Designing a minibinder for a DUF411 domain-containing protein

Our starting design is a helical minibinder of 92 residues that lays its second helix against a largely loop-built surface of the target, a DUF411 domain-containing protein. Every structure and outcome here is computed rather than measured.

Target sequence: MERAVTRRELLRVGATTVALGTAGCLGSSSGDEWDIEGTLAVTNAQQYSSPGCSCCGKYASYLREQLDTTLGETETEDVTDLKRQHGIPSDLQSCHTLVLDEYVVEGHVPAEVIATMLEEEPAIDGIALPGMPAGSPGMGGTKSDTFTVYKLGGGKTGDVYTEI

Starting binder sequence: SAVDKLLEYIESQRELVRNYLKSKGNEDEDIFKDYYSNILMDAKVWLEEFLRKGLHKLPEETIKESIRRHFRSYPEFSEEFVEKVKDIIVNN

In silico complex, binder last:
Amino acid sequence: MERAVTRRELLRVGATTVALGTAGCLGSSSGDEWDIEGTLAVTNAQQYSSPGCSCCGKYASYLREQLDTTLGETETEDVTDLKRQHGIPSDLQSCHTLVLDEYVVEGHVPAEVIATMLEEEPAIDGIALPGMPAGSPGMGGTKSDTFTVYKLGGGKTGDVYTEI
Amino acid sequence: SAVDKLLEYIESQRELVRNYLKSKGNEDEDIFKDYYSNILMDAKVWLEEFLRKGLHKLPEETIKESIRRHFRSYPEFSEEFVEKVKDIIVNN
Repeated sequence: MERAVTRRELLRVGATTVALGTAGCLGSSSGDEWDIEGTLAVTNAQQYSSPGCSCCGKYASYLREQLDTTLGETETEDVTDLKRQHGIPSDLQSCHTLVLDEYVVEGHVPAEVIATMLEEEPAIDGIALPGMPAGSPGMGGTKSDTFTVYKLGGGKTGDVYTEI
Repeated sequence: SAVDKLLEYIESQRELVRNYLKSKGNEDEDIFKDYYSNILMDAKVWLEEFLRKGLHKLPEETIKESIRRHFRSYPEFSEEFVEKVKDIIVNN
């Protein structure tokens, strides 16, 4: 188990270790199942959502535990315009949009996938997990379907980034 | 409008959506409200863009395939949903 991981070292090892929770598999808090070792290597983090979105708040609570930096939370009526500005097509949208440094992360994406993206530094603008899949971070319930995470930008919007 | 009729139809499916989430072990009312609101917003944004791009003028089977692809993230919706949404698009 890695100790004293820095932001630079997290980028190098962020995909190597996933905390193996125990009781989170069936109907437990999905946040504990999706925790990573260490923290995400980002300097700025901002979540945008519509007013009154409870699952957005639950995802924000999960993500704060994966960050060393402060997570900004902005409720706005203009979330549709923000998604359009970030090139997020309607079939890849979710309830909130996260901006992590130069990357956009749409939806309830587990931090392990975000960590992988930060390490790989792919030639894309971001990733999306469309909808609100059961068992994803902040959603509760039981994961019974594959999560398909899609690419955004770089001429690859809609291509599969990974499946989990 | 076609958008208004789509939202009215999805609203008529409210209990189908609730029962789907229950089948996945989630009876939390706040989660249901968020999930349901996301479907409505997603459908609204999608159809507005679909119509703006003139895609409603395509052959009906192409329209149905577009609906299937878009709503794939909502497995509770069946082919009956796809047919109804296509009818809404074609007739309005």

On that second helix, D34 hydrogen-bonds to the backbone of target S54 and C55, while I31 rests on target K58 and M139, and Y35 and N38 meet target M132. Binder K24, N26 and D28 hold one flank, around the end of the first helix. From the third helix, R69 and H70 reach target D91 and S90, respectively. We call the best design so far the template, and make each new design from it.

If Y35F were the only difference from the starting template, would binding stay the same? No, it is predicted to decrease. The second-helix tyrosine lies against target M132, and with phenylalanine the binder cannot be placed reliably. Only a hydroxyl is removed, which suggests that this group matters, though the contacts do not show why.

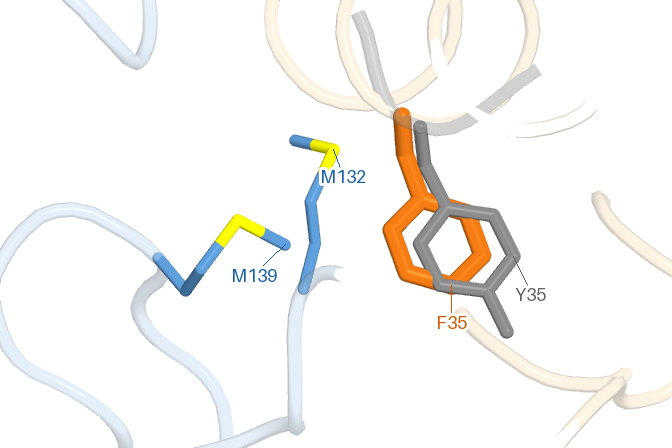
Y35F laid onto the earlier design's pose, with the old side chain gray, the new one orange, and target M132 and M139 blue. Each close-up shows one of several predicted models, with close polar atoms joined by dashes; the text counts only contacts that most of the models share.

True or false: Y20R would cost the binder some binding. True, the prediction is a loss. In the first helix, Y20 only grazes target D145. Arginine might seem a natural partner for that acid, but this design settles into no dependable binding position, so the tyrosine stays.

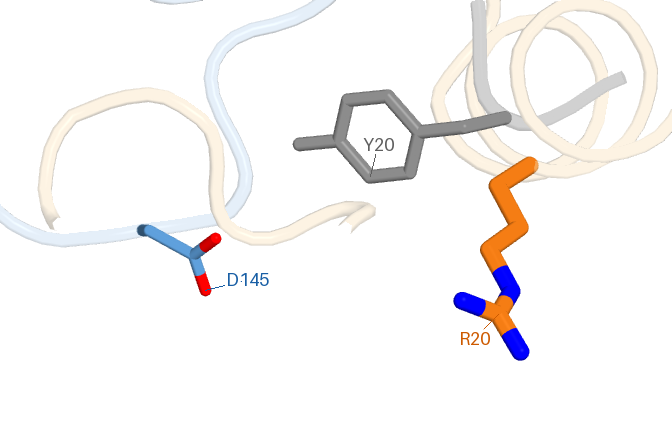
Y20R beside target D145.

Is there any binding benefit from D28R+D34I? None, the pair is a predicted liability. Binder D28, in a loop, forms a salt bridge with target K58, and arginine would set like charges together. Isoleucine cannot make the hydrogen bonds that binder D34 forms with the backbone of target S54 and C55. No trustworthy arrangement of the complex emerges, and either edit could be responsible.

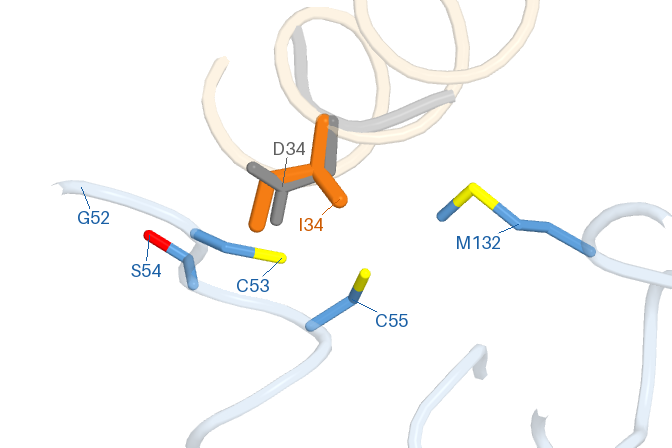
D34I laid onto the earlier design's pose, near target C53, S54 and C55.

What is your best estimate: does N26I strengthen, weaken or preserve binding? It strengthens it greatly, by this estimate. The loop asparagine offers a hydrogen bond to the backbone of target M139. Isoleucine gives that up and nestles against target A134, M139, G140 and G141, while binder I31 gains contact with target C55. A patch of alanine, methionine and glycine probably rewards nonpolar cover more than a polar link. N26I enters the template.

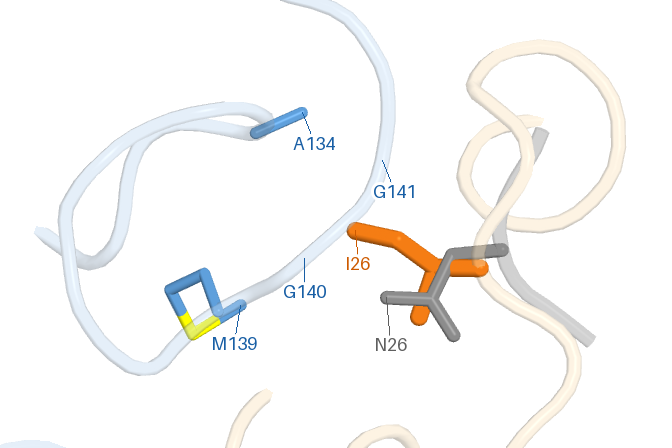
N26I with target A134, M139, G140 and G141.

With I26 in place, is Y20R harmful or helpful to the complex? Harmful, by a large predicted margin. Where tyrosine brushes target D145, arginine finds no lasting partner. Binder K24 also loses its hydrogen bond to target S144, and binder I26 slips off target M139 and G141. Both results at position 20 suggest that the ring supports this flank of the binder despite its marginal contact.

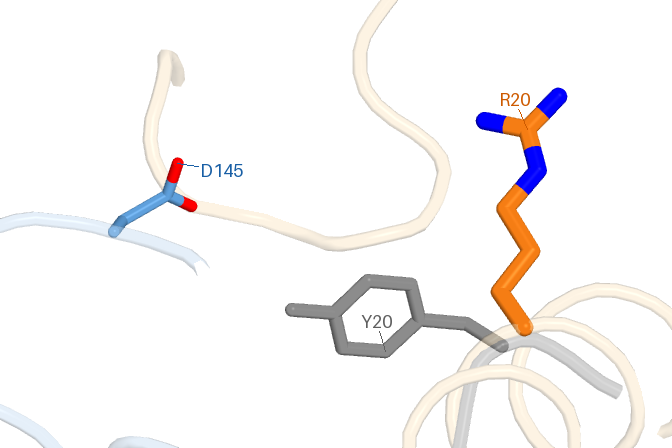
Y20R and nearby target D145.

Does H70Q sacrifice binding strength? No, predicted strength improves. The third-helix histidine sits against target S90 and D91. Glutamine keeps those contacts and adds hydrogen bonding to the side chain and backbone of target S90, plausibly because its flexible amide reaches where a rigid ring cannot. Binder R69 also settles against target D91, and binder R72 against target Y150. We carry H70Q forward.

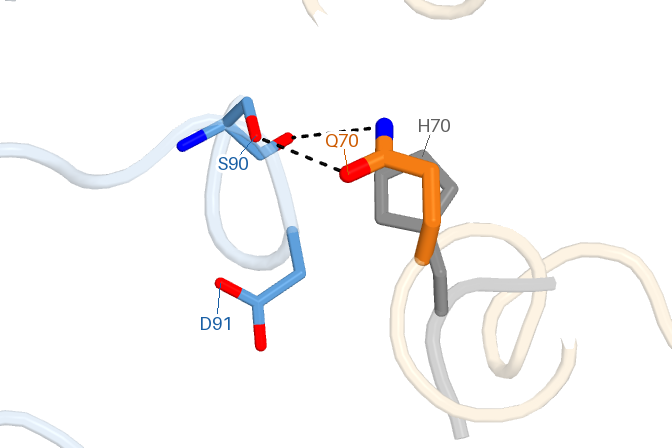
H70Q with target S90 and D91.

If K24L+N38T were all that changed, would binding remain the same? Yes, about the same in the prediction. Leucine at the end of the first helix loses lysine's hydrogen bond to target S144, but keeps the contact with target A134 and the backbone pairing with target T142. Threonine at 38 stays on target M132 and also touches target S94. Both edits may be mild, or their effects may cancel. Neither is kept.

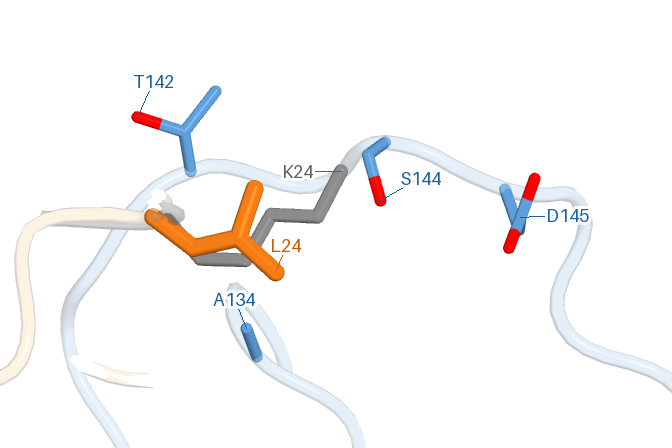
K24L with target A134, T142, S144 and D145.

True or false: Y74F would give up some binding. True, computed binding falls. This loop tyrosine only skims target G131, and phenylalanine holds no consistent contact. Nearby, binder Q70 loses its hydrogen bond to the backbone of target S90, binder S73 leaves target P130, and binder R72 trades packing for a hydrogen bond at target Y150. The hydroxyl may help arrange the loop for its neighbours.

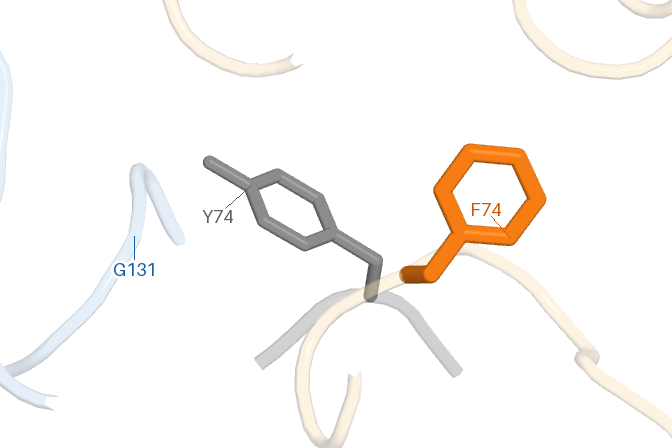
Y74F beside target G131.

Does S73H bring any binding benefit? No benefit and no harm are predicted. The loop serine touches target P130. Histidine does too, and it also reaches target Y150 and hydrogen-bonds to the backbone of target D91, while binder N38 gains a bond to the backbone of target C95. However, binder R69 and R72 lose their packing against target D91 and Y150, respectively, which may offset the gains. The template is unchanged.

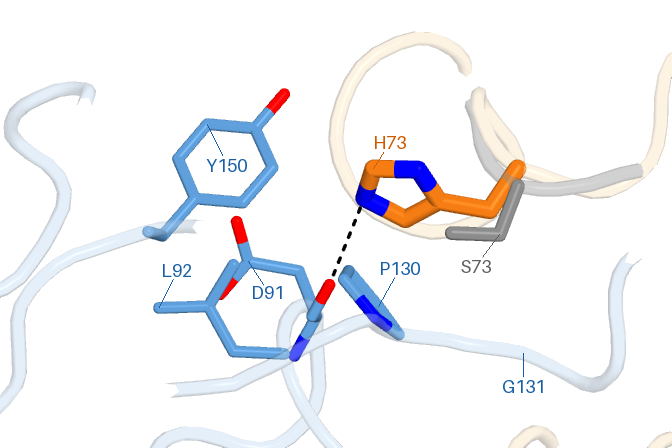
S73H with target D91, P130 and Y150.

Would you estimate that V45L+W46F strengthens, weakens or preserves binding? It preserves it, by this estimate. On the second helix, leucine meets target T80 as valine does, and phenylalanine is as marginal to target S90 as tryptophan. These nonpolar swaps seem to give the target nothing new, and we leave them behind.

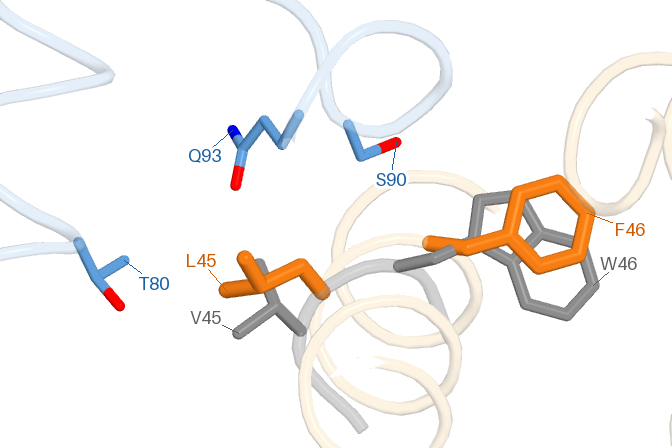
V45L+W46F with target T80, S90 and Q93.

Is K24V helpful or harmful? Neither, it is modelled as roughly neutral. Like leucine, valine drops the hydrogen bond to target S144 while retaining target A134 and the backbone pairing with target T142. Binder I31 also picks up target S54. Position 24 apparently works through its backbone and nonpolar carbons, which all three residues supply. The template keeps lysine.

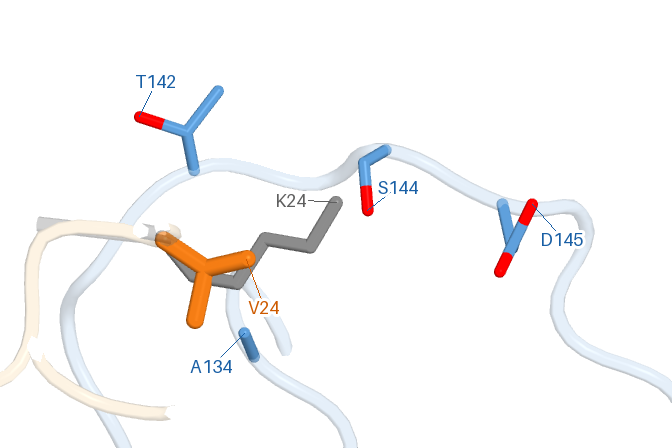
K24V with target A134, T142, S144 and D145.

Is binding strength sacrificed with D42S+S73H? No, it is predicted to improve. On the second helix, D42 lightly touches target Q93, and serine lightly touches both that residue and target S90. Histidine again adds target Y150 and the bond to the backbone of target D91, at the same cost in packing by binder R69 and R72. This time binder N38 hydrogen-bonds to the backbone of target Q93 and meets target S94, and binder V45 reaches target S90.

Since S73H alone is neutral, a smaller, uncharged residue at 42 may let the helix seat better. We never see D42S alone, so we cannot tell whether it needs the histidine. Both edits join the template.

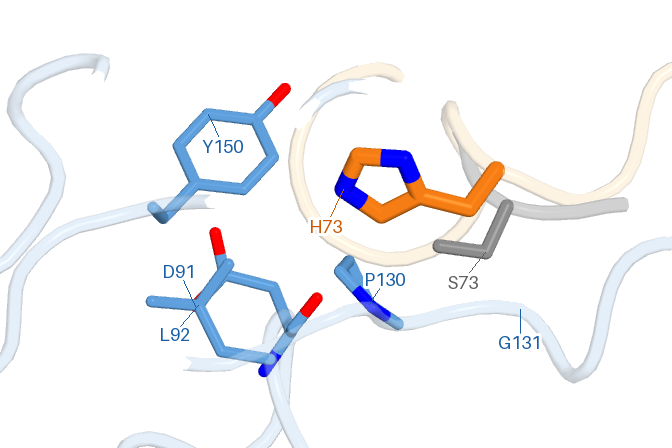
S73H among target D91, L92, P130, G131 and Y150.

If V3I were the sole difference from this template, would binding hold steady? Yes, it is expected to stay about level. Neither side chain engages the target from this early part of the first helix, so the extra carbon presumably has little to act on. Valine stays.

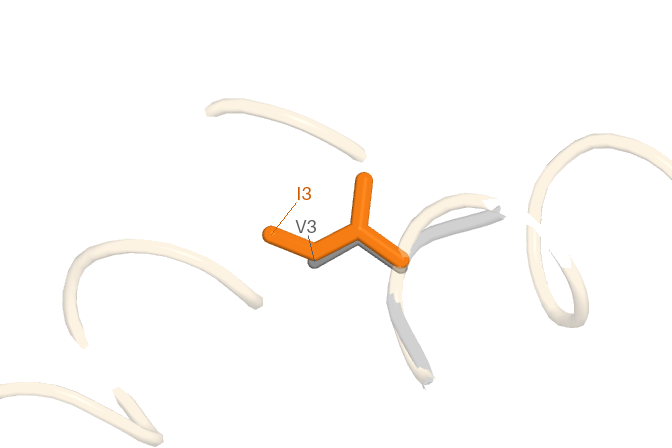
V3I, with no target residue close enough to draw.

True or false: H73I would cost some binding. True, binding is lost in the prediction. Isoleucine keeps target P130, but lets go of target Y150 and cannot replace histidine's hydrogen bond to target D91. Binder I26, N38 and Y74 also lose contacts, and gains by binder D34 and R72 evidently do not compensate. As serine and histidine perform alike earlier, this loop position may prefer a polar side chain to a branched, greasy one.

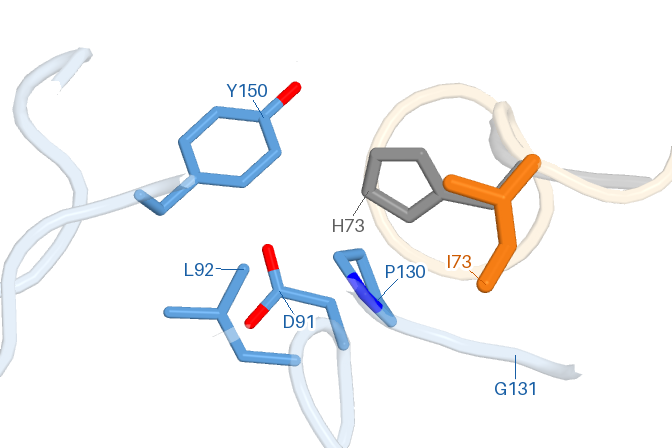
H73I with target D91, P130 and Y150.

Can we expect any benefit from R72W? None, it is a computed liability. In this template the loop arginine forms a salt bridge with target D91. Tryptophan has no charge to offer and only glances off target Y150, and binder N38 loses its bond to the backbone of target Q93. The missing charge pair is the likeliest cause, and arginine stays.

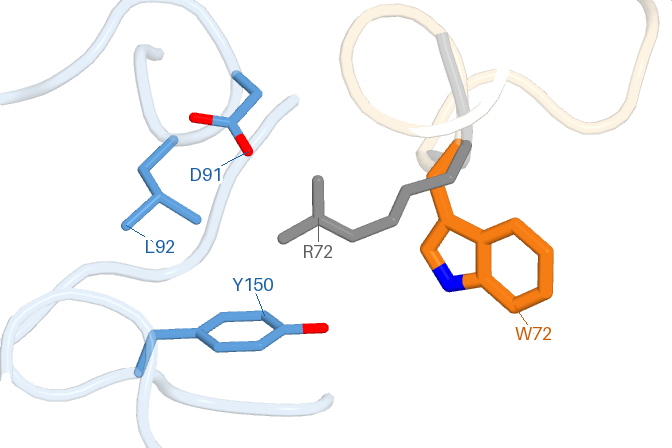
R72W with target D91, L92 and Y150.

What is your estimate for I26V+N38L: stronger, weaker or preserved binding? Preserved, as modelled. Valine holds target A134 and M139 but falls short of target G140. Leucine exchanges asparagine's hydrogen bond for broader packing across target Q93, S94, G131 and M132, and binder D34 gains contact with target M132. The added packing may balance the losses, though we cannot separate the edits. Neither is adopted.

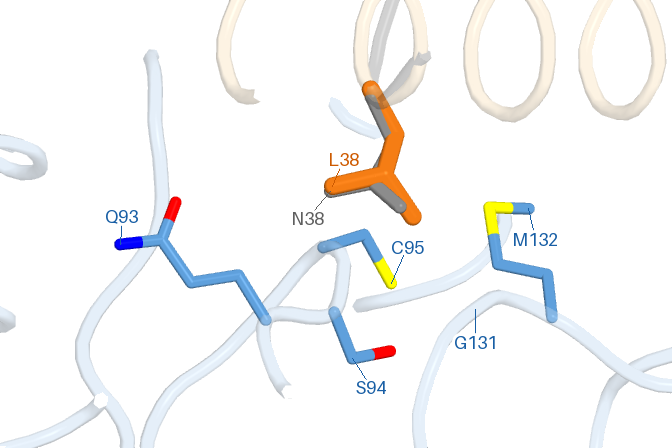
N38L with target Q93, S94, C95, G131 and M132.

Does V45T harm or help the complex? Neither, the predicted effect is roughly neutral. Valine lies against target T80 and S90, and threonine, similar in shape but more polar, keeps only the latter. Together with the earlier leucine design, this suggests a tolerant position. The template keeps valine.

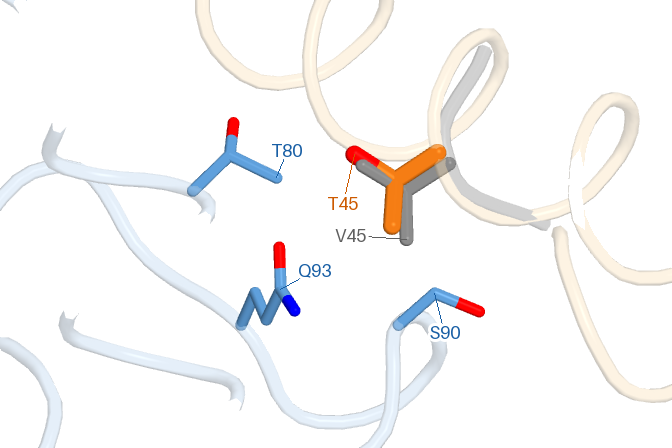
V45T with target T80, S90 and Q93.

The best design overall is N26I+D42S+H70Q+S73H. It is predicted to bind far better than the start, and its interface is modelled with confidence.

Final binder sequence: SAVDKLLEYIESQRELVRNYLKSKGIEDEDIFKDYYSNILMSAKVWLEEFLRKGLHKLPEETIKESIRRQFRHYPEFSEEFVEKVKDIIVNN

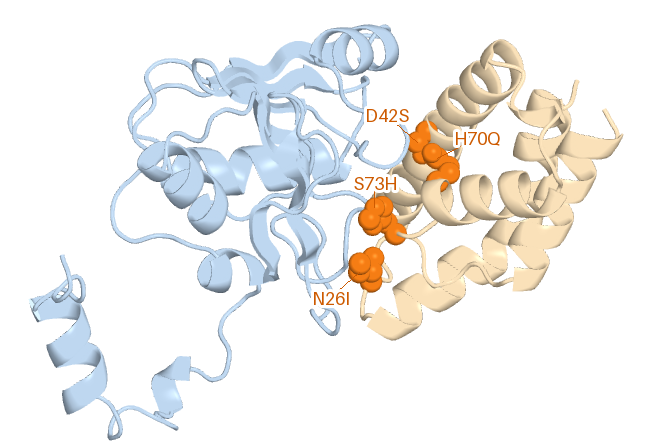
The whole final complex, with the target pale blue, the binder pale orange, and side chains that differ from the start as orange spheres.

So what does this target want from a binder? The predictions favor, above all, a nonpolar side chain such as isoleucine at 26, covering target A134, M139 and G140. Along the second helix they favor keeping I31 against the target, D34 bonded to the backbone of target S54 and C55, and Y35 on target M132, although I31 is never varied and D34 never alone. Around target S90 and D91 they favor polar partners: glutamine at 70, positive charge at 72 alongside binder R69, and histidine at 73 combined with a small, neutral serine at 42.

Binder positions 3, 24, 38, 45 and 46 appear to tolerate the edits tried. The predictions argue against arginine at 20, isoleucine at 73, tryptophan at 72 and the pair D28R+D34I. They also favor leaving the hydroxyls on binder Y35 and Y74, and the results at 20 and 74 suggest that a residue can matter even when it hardly meets the target.